# Mutating a nanobody against a DUF6176 family protein

The target was a DUF6176 family protein from Actinomycetes.

Target sequence: MRAELTRFRVLPGHSAVVEEWMAFLRRHEAAVRETLPAEKMHVESVFTETVDGVQYLYWYSVQGEGGASVADSTHWLGRVHLDYWDRCIDPDYPPQDLTLCQHVTSQEVEAAARATQ

Starting nanobody, numbered sequentially along the chain: EVQLVESGGGLVQPGGSLRLSCAASGFTFSLYFMSWVRQAPGKGLEWIGRINGSSFTKYNPSLKSLVTISRDNSKNTLYLQMNSLRAEDTATYYCARLTFTFDLRIKGLSSVIDYWGQGTTVTVSS

Folding the sequences together gives this model.
């Protein structure tokens, strides 16, 4: 089980697209939840901040091994997700993986995650 | 069966304009990014640009001022509008379908062309 936190940069002037994207994900939470097992995704959270007029998205995940690509497993949701990504994520800013310093989960959560492997 | 059929090619004078069409069938068109690629006689393939399912476009920087890609998802049709055509724009123009893999390890989209049309030829004669 692997925890990651990755920072992406939003294209200038595209904060409204990000808001639309996050509202879409919240509105369709049940469909999003349906994609998690195939991806072996136990936890997924998205954070944002704006620093000196530049917006960043932080994608936090806790994932098991052997997760599938989103492309074909959730075709309608995956399409909308990819369209938003294409519209607002800066392709000239390489994703920045933050260094994991400490990660602790309860024994109950670890056991539940291991059982789904 | 996936099919992509280009049309609208032909002879055009320098400075002219031309609109190419690509009729798509055999798949859910609105779910796919689509692309235009061209090949001038005796040359390699040149990417023109692509369009996502929501009509957001990206272009080859050297061609951006000369071309417009659009789509009509209700008609399963991809379009390429070309303006101010020059002799060097003489080529076979191909409609292409993109497939995507979102790779969690690199946190990005990776795409390849999985289907091509037969092409339509544009000749710009001076």
């Amino acid at each position: 089980m692997r925890a990651e936190l990755t920072r992406f940069r939003v294209l200038p002037g595209h904060s409204a697209v990000v808001e639309e994207w996050m509202a879409f994900l919240r509105r369709h939470e049940a469909a999003v939840r349906e994609t998690l097992p195939a991806e072996k995704m136990h936890v997924e959270s998205v954070f944002t901040e704006t620093v000196d007029g530049v917006q960043y998205l932080y994608w936090y995940s806790v994932q098991g091994e052997g997760g599938a690509s989103v492309a074909d497993s959730t075709h309608w949701l995956g399409r909308v997700h990819l369209d938003y990504w294409d519209r607002c994520i800066d392709p000239d800013y390489p994703p920045q993986d933050l260094t994991l310093c400490q990660h602790v989960t309860s024994q109950e959560v670890e056991a539940a995650a291991r059982a789904t492997q | 069966e996936v099919q992509l059929v280009e049309s609208g090619g032909g002879l055009v004078q320098p400075g002219g304009s031309l609109r190419l069409s690509c009729a798509a069938s055999g798949f859910t068109f609105s779910l796919y990014f689509m692309s235009w690629v061209r090949q001038a006689p005796g040359k390699g393939l040149e990417w023109i640009g692509r369009i996502n399912g929501s009509s957001f476009t990206k272009y080859n920087p050297s061609l951006k001022s000369l071309v417009t890609i659009s789509r009509d998802n209700s008609k399963n049709t991809l379009y390429l509008q070309m303006n101010s055509l020059r002799a060097e724009d003489t080529a076979t123009y191909y409609c292409a379908r993109l497939t995507f893999t979102f790779d969690l390890r690199i946190k990005g989209l990776s795409s390849v062309i999985d289907y091509w049309g037969q092409g339509t030829t544009v000749t710009v004669s001076s």

Every verdict on binding is a prediction from a modelled interface, with structures and outcomes alike computed rather than measured.

## Design 1: F33L and N52S

With F33L and N52S, interaction with the target was predicted to be disfavoured relative to the start. The mutations traded an aromatic ring in the binder's CDR1 for a smaller aliphatic group and shortened a polar side chain in CDR2. Neither nanobody could be placed reliably on the target, so no contact explained the difference. The start remained the running best.

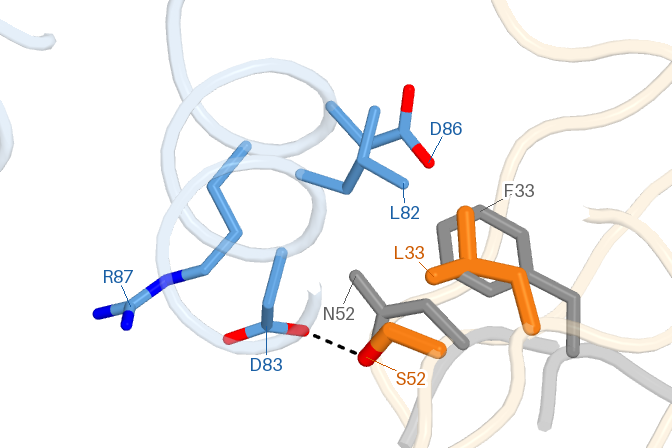
F33L and N52S with target Leu82, Asp83, Asp86 and Arg87, showing old side chains in gray, new ones in orange and target residues in blue. Dashes in these pictures mark polar contacts in a single prediction; the discussion ignores those that don't recur across predictions.

## Design 2: F56L

The binder with F56L was a comparable predicted hit to the running best. This variant did settle into a defined position, with Leu56 of CDR2 lying against Asp86 and Arg87 on a target helix. That brought no clear advantage, and the mutation was not kept.

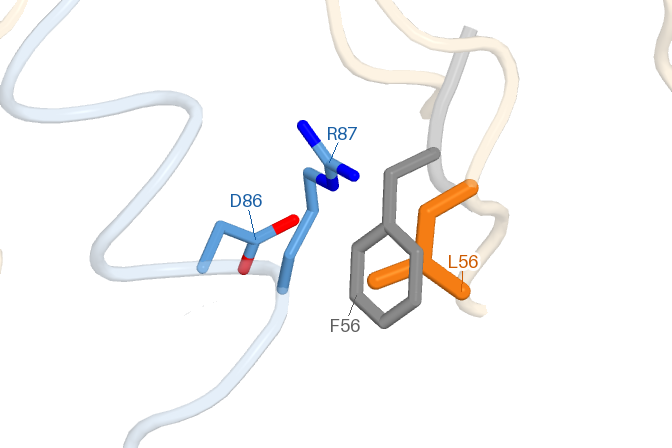
F56L beside target Asp86 and Arg87.

## Design 3: N52L

Adding N52L to the binder was expected to make binding weaker. Leucine is close to asparagine in size but has no amide for hydrogen bonding, so CDR2 may have needed a polar group here. Without a dependable pose before or after, that was only an inference. The binder retained Asn52.

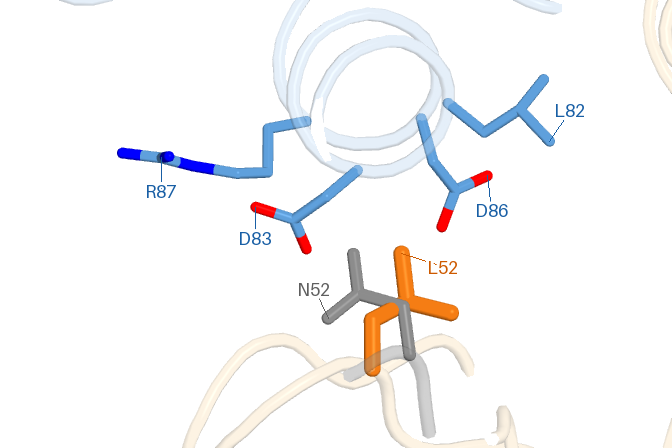
N52L with target Leu82, Asp83, Asp86 and Arg87.

## Design 4: L31D and K107P

The L31D and K107P variant seemed, in the model, to bind less strongly than the running best. It put a negative charge in CDR1 and replaced a flexible, positive side chain in CDR3 with proline, which constrains the backbone. The docking remained uncertain, and the two effects could not be separated. Both mutations were dropped.

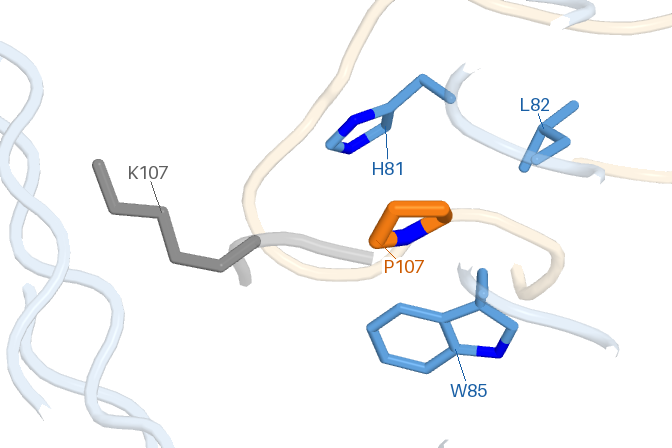
K107P with target His81, Leu82 and Trp85, the old binder superposed on the new pose.

## Design 5: G53L and T99N

G53L with T99N strengthened predicted binding to the target, and the nanobody now took up a well-defined position. In CDR2, Leu53 rested against target Asp83 and formed a backbone hydrogen bond to it. In CDR3, Asn99 hydrogen-bonded to target Ser73.

Replacing glycine adds contact surface and restricts the backbone, which may have steadied CDR2 against the helix, although either mutation could have supplied the gain. This design became the running best.

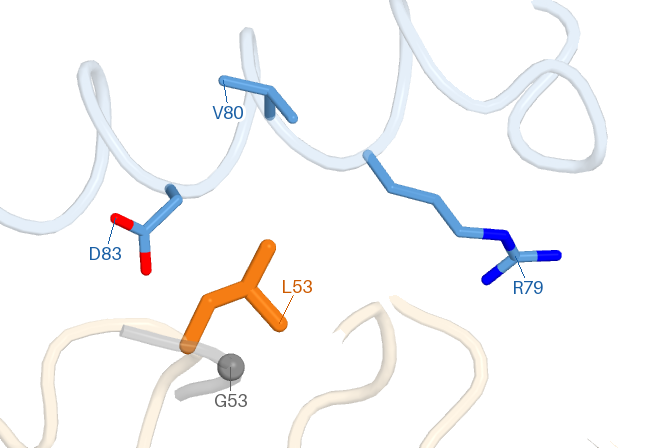
G53L with target Arg79, Val80 and Asp83.

## Design 6: T101Y and L109R

With T101Y and L109R, both in CDR3, the modelled interaction was strongly disfavoured. In the running best, binder Thr101 lay against target Val70 and Ser73, while binder Leu109 nestled against target Leu82, Trp85 and Asp86. The variant had no reliable pose. Arginine may have suited the partly hydrophobic patch poorly despite the nearby aspartate, or tyrosine may have been hard to accommodate. Neither was kept.

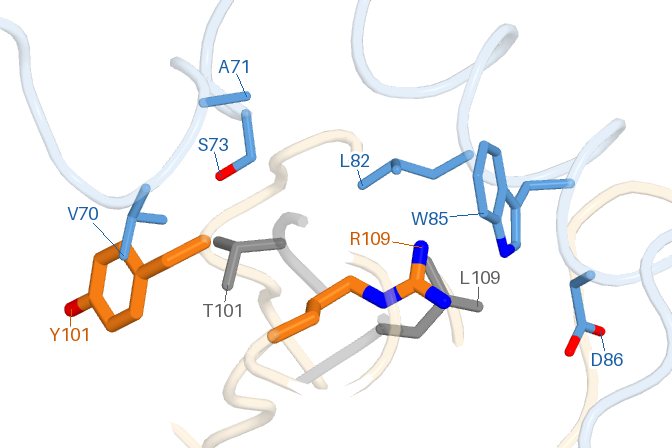
T101Y and L109R superposed on the earlier design's pose, with target Val70, Ala71, Ser73, Leu82, Trp85 and Asp86.

## Design 7: L31F and L53R

The binder with L31F and L53R was a far weaker predicted hit than the running best. Its Leu31 had only grazed target Trp76, Arg79 and Val80, whereas its Leu53 had sat directly on target Asp83. An arginine might have paired with that aspartate, but no trustworthy complex emerged. Either the long charged chain in CDR2 or the added bulk in CDR1 could have been responsible, and both leucines stayed.

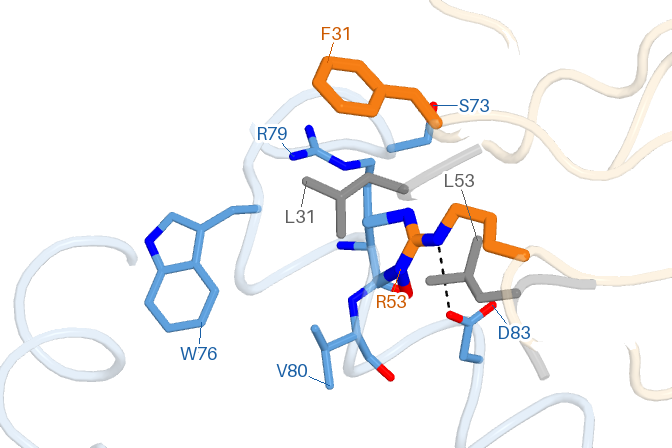
L31F and L53R with target Ser73, Trp76, Arg79, Val80 and Asp83.

## Design 8: S54K and F102W

Adding S54K and F102W was expected to make binding much weaker. Ser54 in CDR2 had hydrogen-bonded to target Asp83 through both backbone and side chain, and leaned on target Arg87. Phe102 in CDR3 had contacted target Trp85 while sharing a main-chain hydrogen bond with target Ala71.

The variant could not be placed with confidence. Lysine removed the hydroxyl and may have been repelled by the target's arginine, while the larger indole could have displaced CDR3. The pair was discarded.

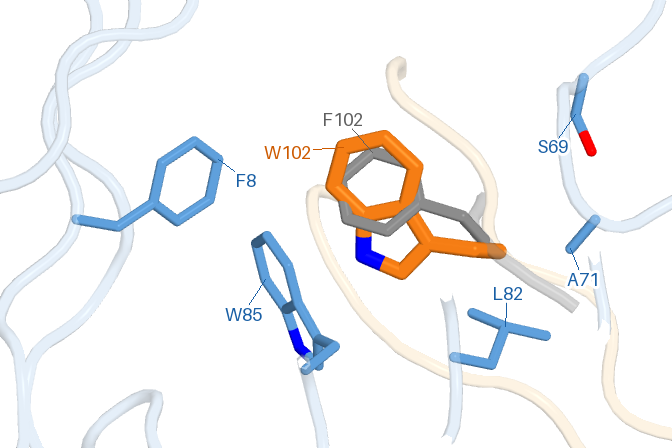
F102W with target Phe8, Ser69, Ala71, Leu82 and Trp85.

## Design 9: F33M

The F33M variant appeared, by prediction, to bind about as strongly as the running best. Phe33 in CDR1 had spanned target Asp83 and Asp86, roughly a helical turn apart. Methionine reached only Asp83, and binder Thr101 also lost touch with target Ser73. A flexible nonpolar chain was apparently an adequate substitute for the ring, but with nothing gained, Phe33 was retained.

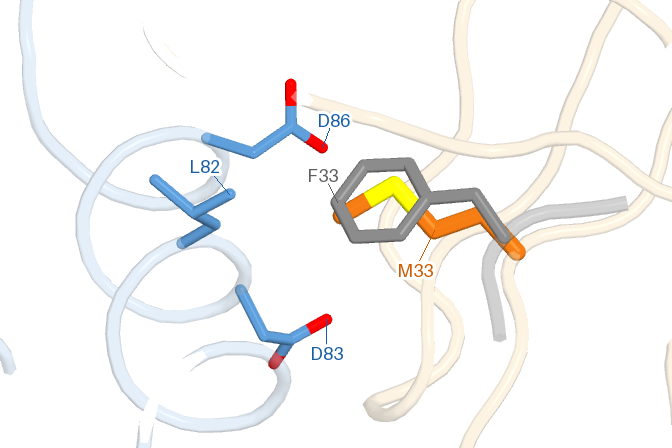
F33M with target Leu82, Asp83 and Asp86.

## Design 10: T101V

T101V weakened computed binding to the target. The CDR3 threonine had touched target Val70 and Ser73, and with valine the pose became uncertain. The two side chains are nearly the same shape, differing by a methyl in place of a hydroxyl. No hydrogen bond from that hydroxyl to the target had been seen, so the contacts did not explain the loss. The running best was unchanged.

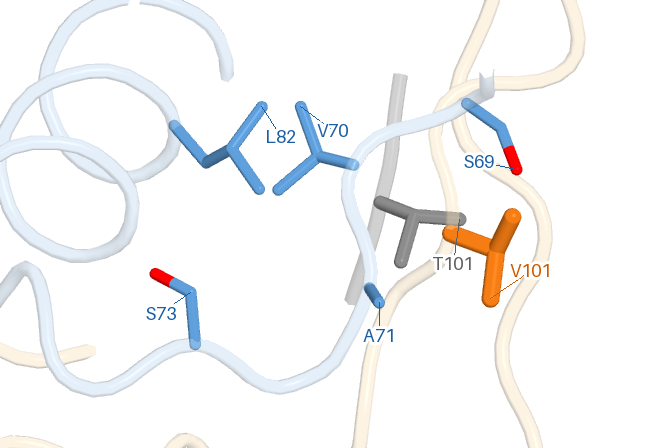
T101V with target Ser69, Val70, Ala71, Ser73 and Leu82.

## Design 11: L53K and L109R

With L53K and L109R, interaction was predicted to be heavily disfavoured. Binder Leu53 had covered target Asp83, and binder Leu109 had met target Leu82, Trp85 and Asp86. With both made positive, no convincing pose remained, and the design was set aside.

Together with designs 6 and 7, this suggested that the helix preferred nonpolar packing at these sites to extra countercharges. Neither position was mutated alone, however.

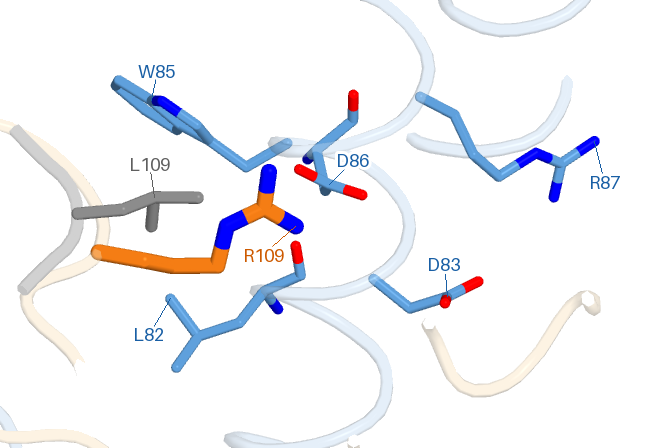
L109R superposed on the earlier design's pose, with target Leu82, Asp83, Trp85, Asp86 and Arg87.

## Design 12: F33Y

The binder with F33Y came out as a much weaker predicted hit than the running best. The only addition was a hydroxyl on the CDR1 ring that had lain across target Asp83 and Asp86, yet the complex lost its defined arrangement. Since methionine had been tolerated, the likely problem was a polar extension on a rigid ring with little room to adjust. Phe33 stayed.

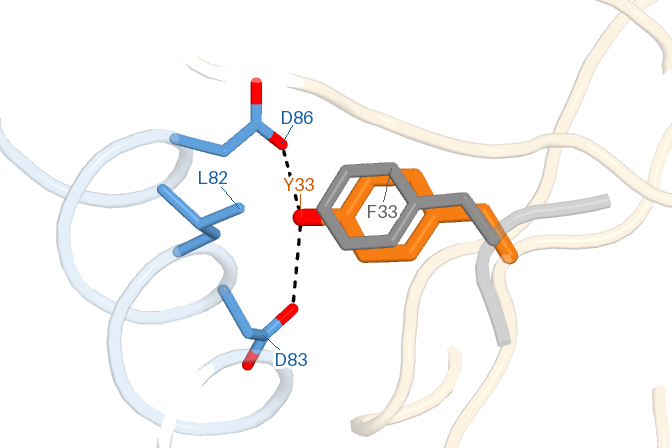
F33Y with target Leu82, Asp83 and Asp86.

## Design 13: F56E

Adding F56E to the binder was expected to make binding much tighter. Like the phenylalanine before it, Glu56 in CDR2 lay against target Arg87, but it also brought its charge close to target Asp86. Elsewhere, binder Asn52 lost its hydrogen bond to target Asp83, and binder Thr101 lost contact with target Ser73.

A carboxylate plausibly complemented the arginine, which would fit the lack of benefit from neutral leucine in the starting background. Still, no salt bridge was seen, and the contacts alone did not account for so large a gain. This design became the running best.

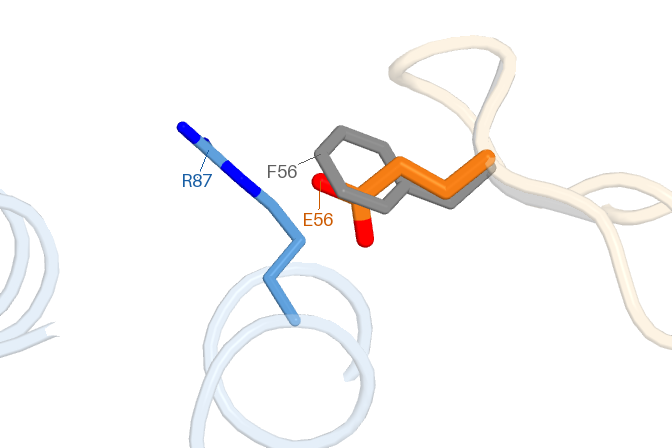
F56E beside target Arg87.

## Design 14: F100V and T101F

The F100V and T101F variant seemed, as modelled, to bind more strongly than the running best. In CDR3, Phe100 had merely brushed target Leu82 and Asp86, and Thr101 had only skimmed target Ala71 and Leu82. Afterwards, binder Val100 sat against target Leu82 and binder Phe101 against target Ala71.

Moving the ring one position along the loop apparently turned glancing contacts into proper hydrophobic packing. Valine at 101 had fared poorly earlier, so shape and context probably mattered beyond hydrophobicity alone. Neither mutation could be credited separately, and both entered the running best.

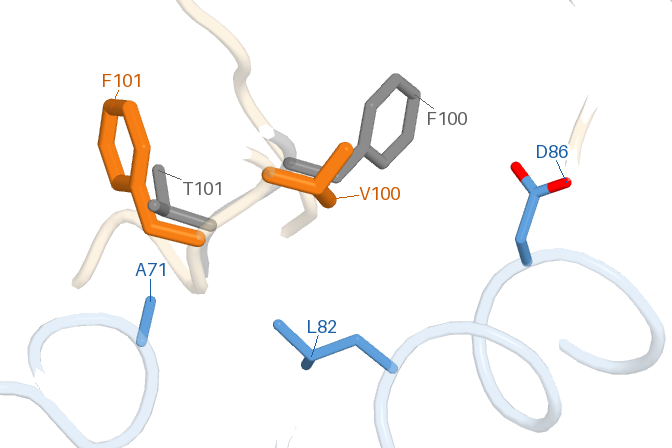
F100V and T101F with target Ala71, Leu82 and Asp86.

## Design 15: F102Y

F102Y left predicted binding essentially unchanged. Tyrosine in CDR3 met target Trp85 just as phenylalanine had. Unlike binder position 33, this site seemed to have room for a hydroxyl, though the group found no hydrogen-bonding partner on the target. Phe102 was kept.

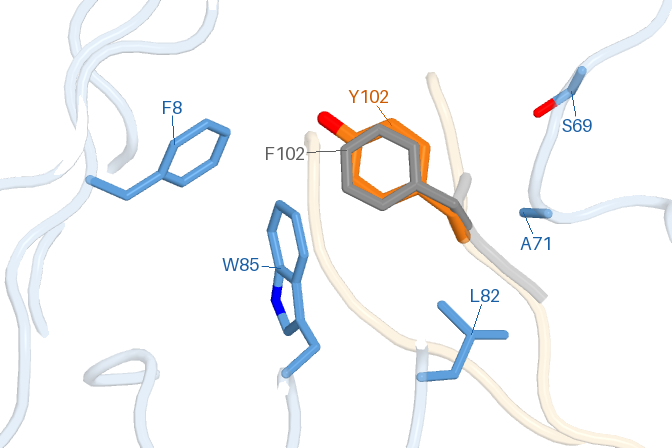
F102Y with target Phe8, Ser69, Ala71, Leu82 and Trp85.

## Design 16: F33K and K107H

With F33K and K107H, the computed interaction was sharply disfavoured. Lys107 in CDR3 had formed salt bridges with target Glu4 and Asp97, hydrogen-bonded to target Thr6 and lain along target Phe8 and Pro95. Histidine, shorter and mostly neutral, was unlikely to reproduce that network. Meanwhile, F33K removed the binder's ring from target Asp83 and Asp86. The variant had no dependable pose, either change could have caused the loss, and neither was kept.

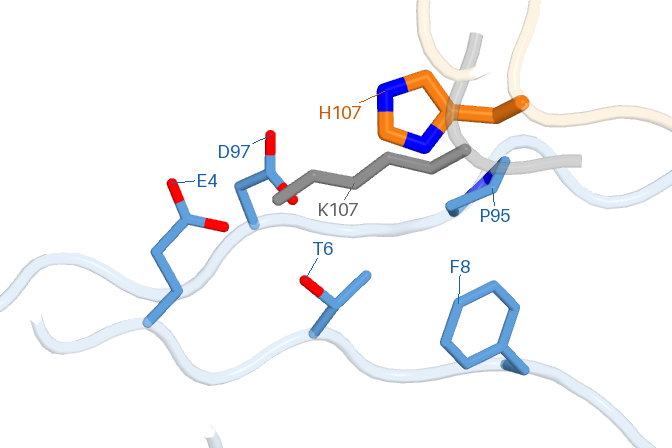
K107H with target Glu4, Thr6, Phe8, Pro95 and Asp97.

## The overall best and what the predictions favoured

Design 14 was the best overall, carrying G53L, F56E, T99N, F100V and T101F. Its interface was modelled with confidence, and it was predicted to bind far better than the start.

Final sequence: EVQLVESGGGLVQPGGSLRLSCAASGFTFSLYFMSWVRQAPGKGLEWIGRINLSSETKYNPSLKSLVTISRDNSKNTLYLQMNSLRAEDTATYYCARLNVFFDLRIKGLSSVIDYWGQGTTVTVSS

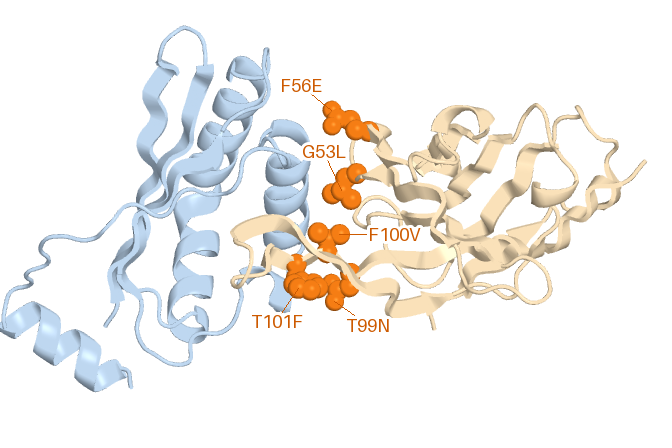
The whole final complex, with the target in pale blue, the binder in pale orange and side chains that differ from the start as orange spheres.

The predictions favoured a binder that covered the target's helical surface from Trp76 to Arg87. Binder Leu31 met target Trp76, and binder Tyr32 hydrogen-bonded to target Arg79. Target Asp83 took packing from binder Phe33 and Leu53, and hydrogen bonds from binder Ser54 and the Leu53 backbone. Target Asp86 formed salt bridges with binder Arg50 and Lys58 and a hydrogen bond with binder Asn52. Beside target Arg87, glutamate was strongly preferred to phenylalanine at binder position 56.

In CDR3, the favoured arrangement was largely hydrophobic: Val100, Phe101, Leu109 and either phenylalanine or tyrosine at 102, together covering target Ala71, Leu82 and Trp85. A long, positive Lys107 linked that loop to target Glu4 and Asp97.

The single mutations to avoid in the binder were tyrosine at 33, leucine at 52 and valine at 101. Every design that added a positive charge at 33, 53, 54 or 109 was also predicted to bind far worse, although each carried a second mutation. Despite the target's nearby aspartates, the predictions favoured nonpolar side chains at 33, 53 and 109, and a small hydrogen-bonding one at 54.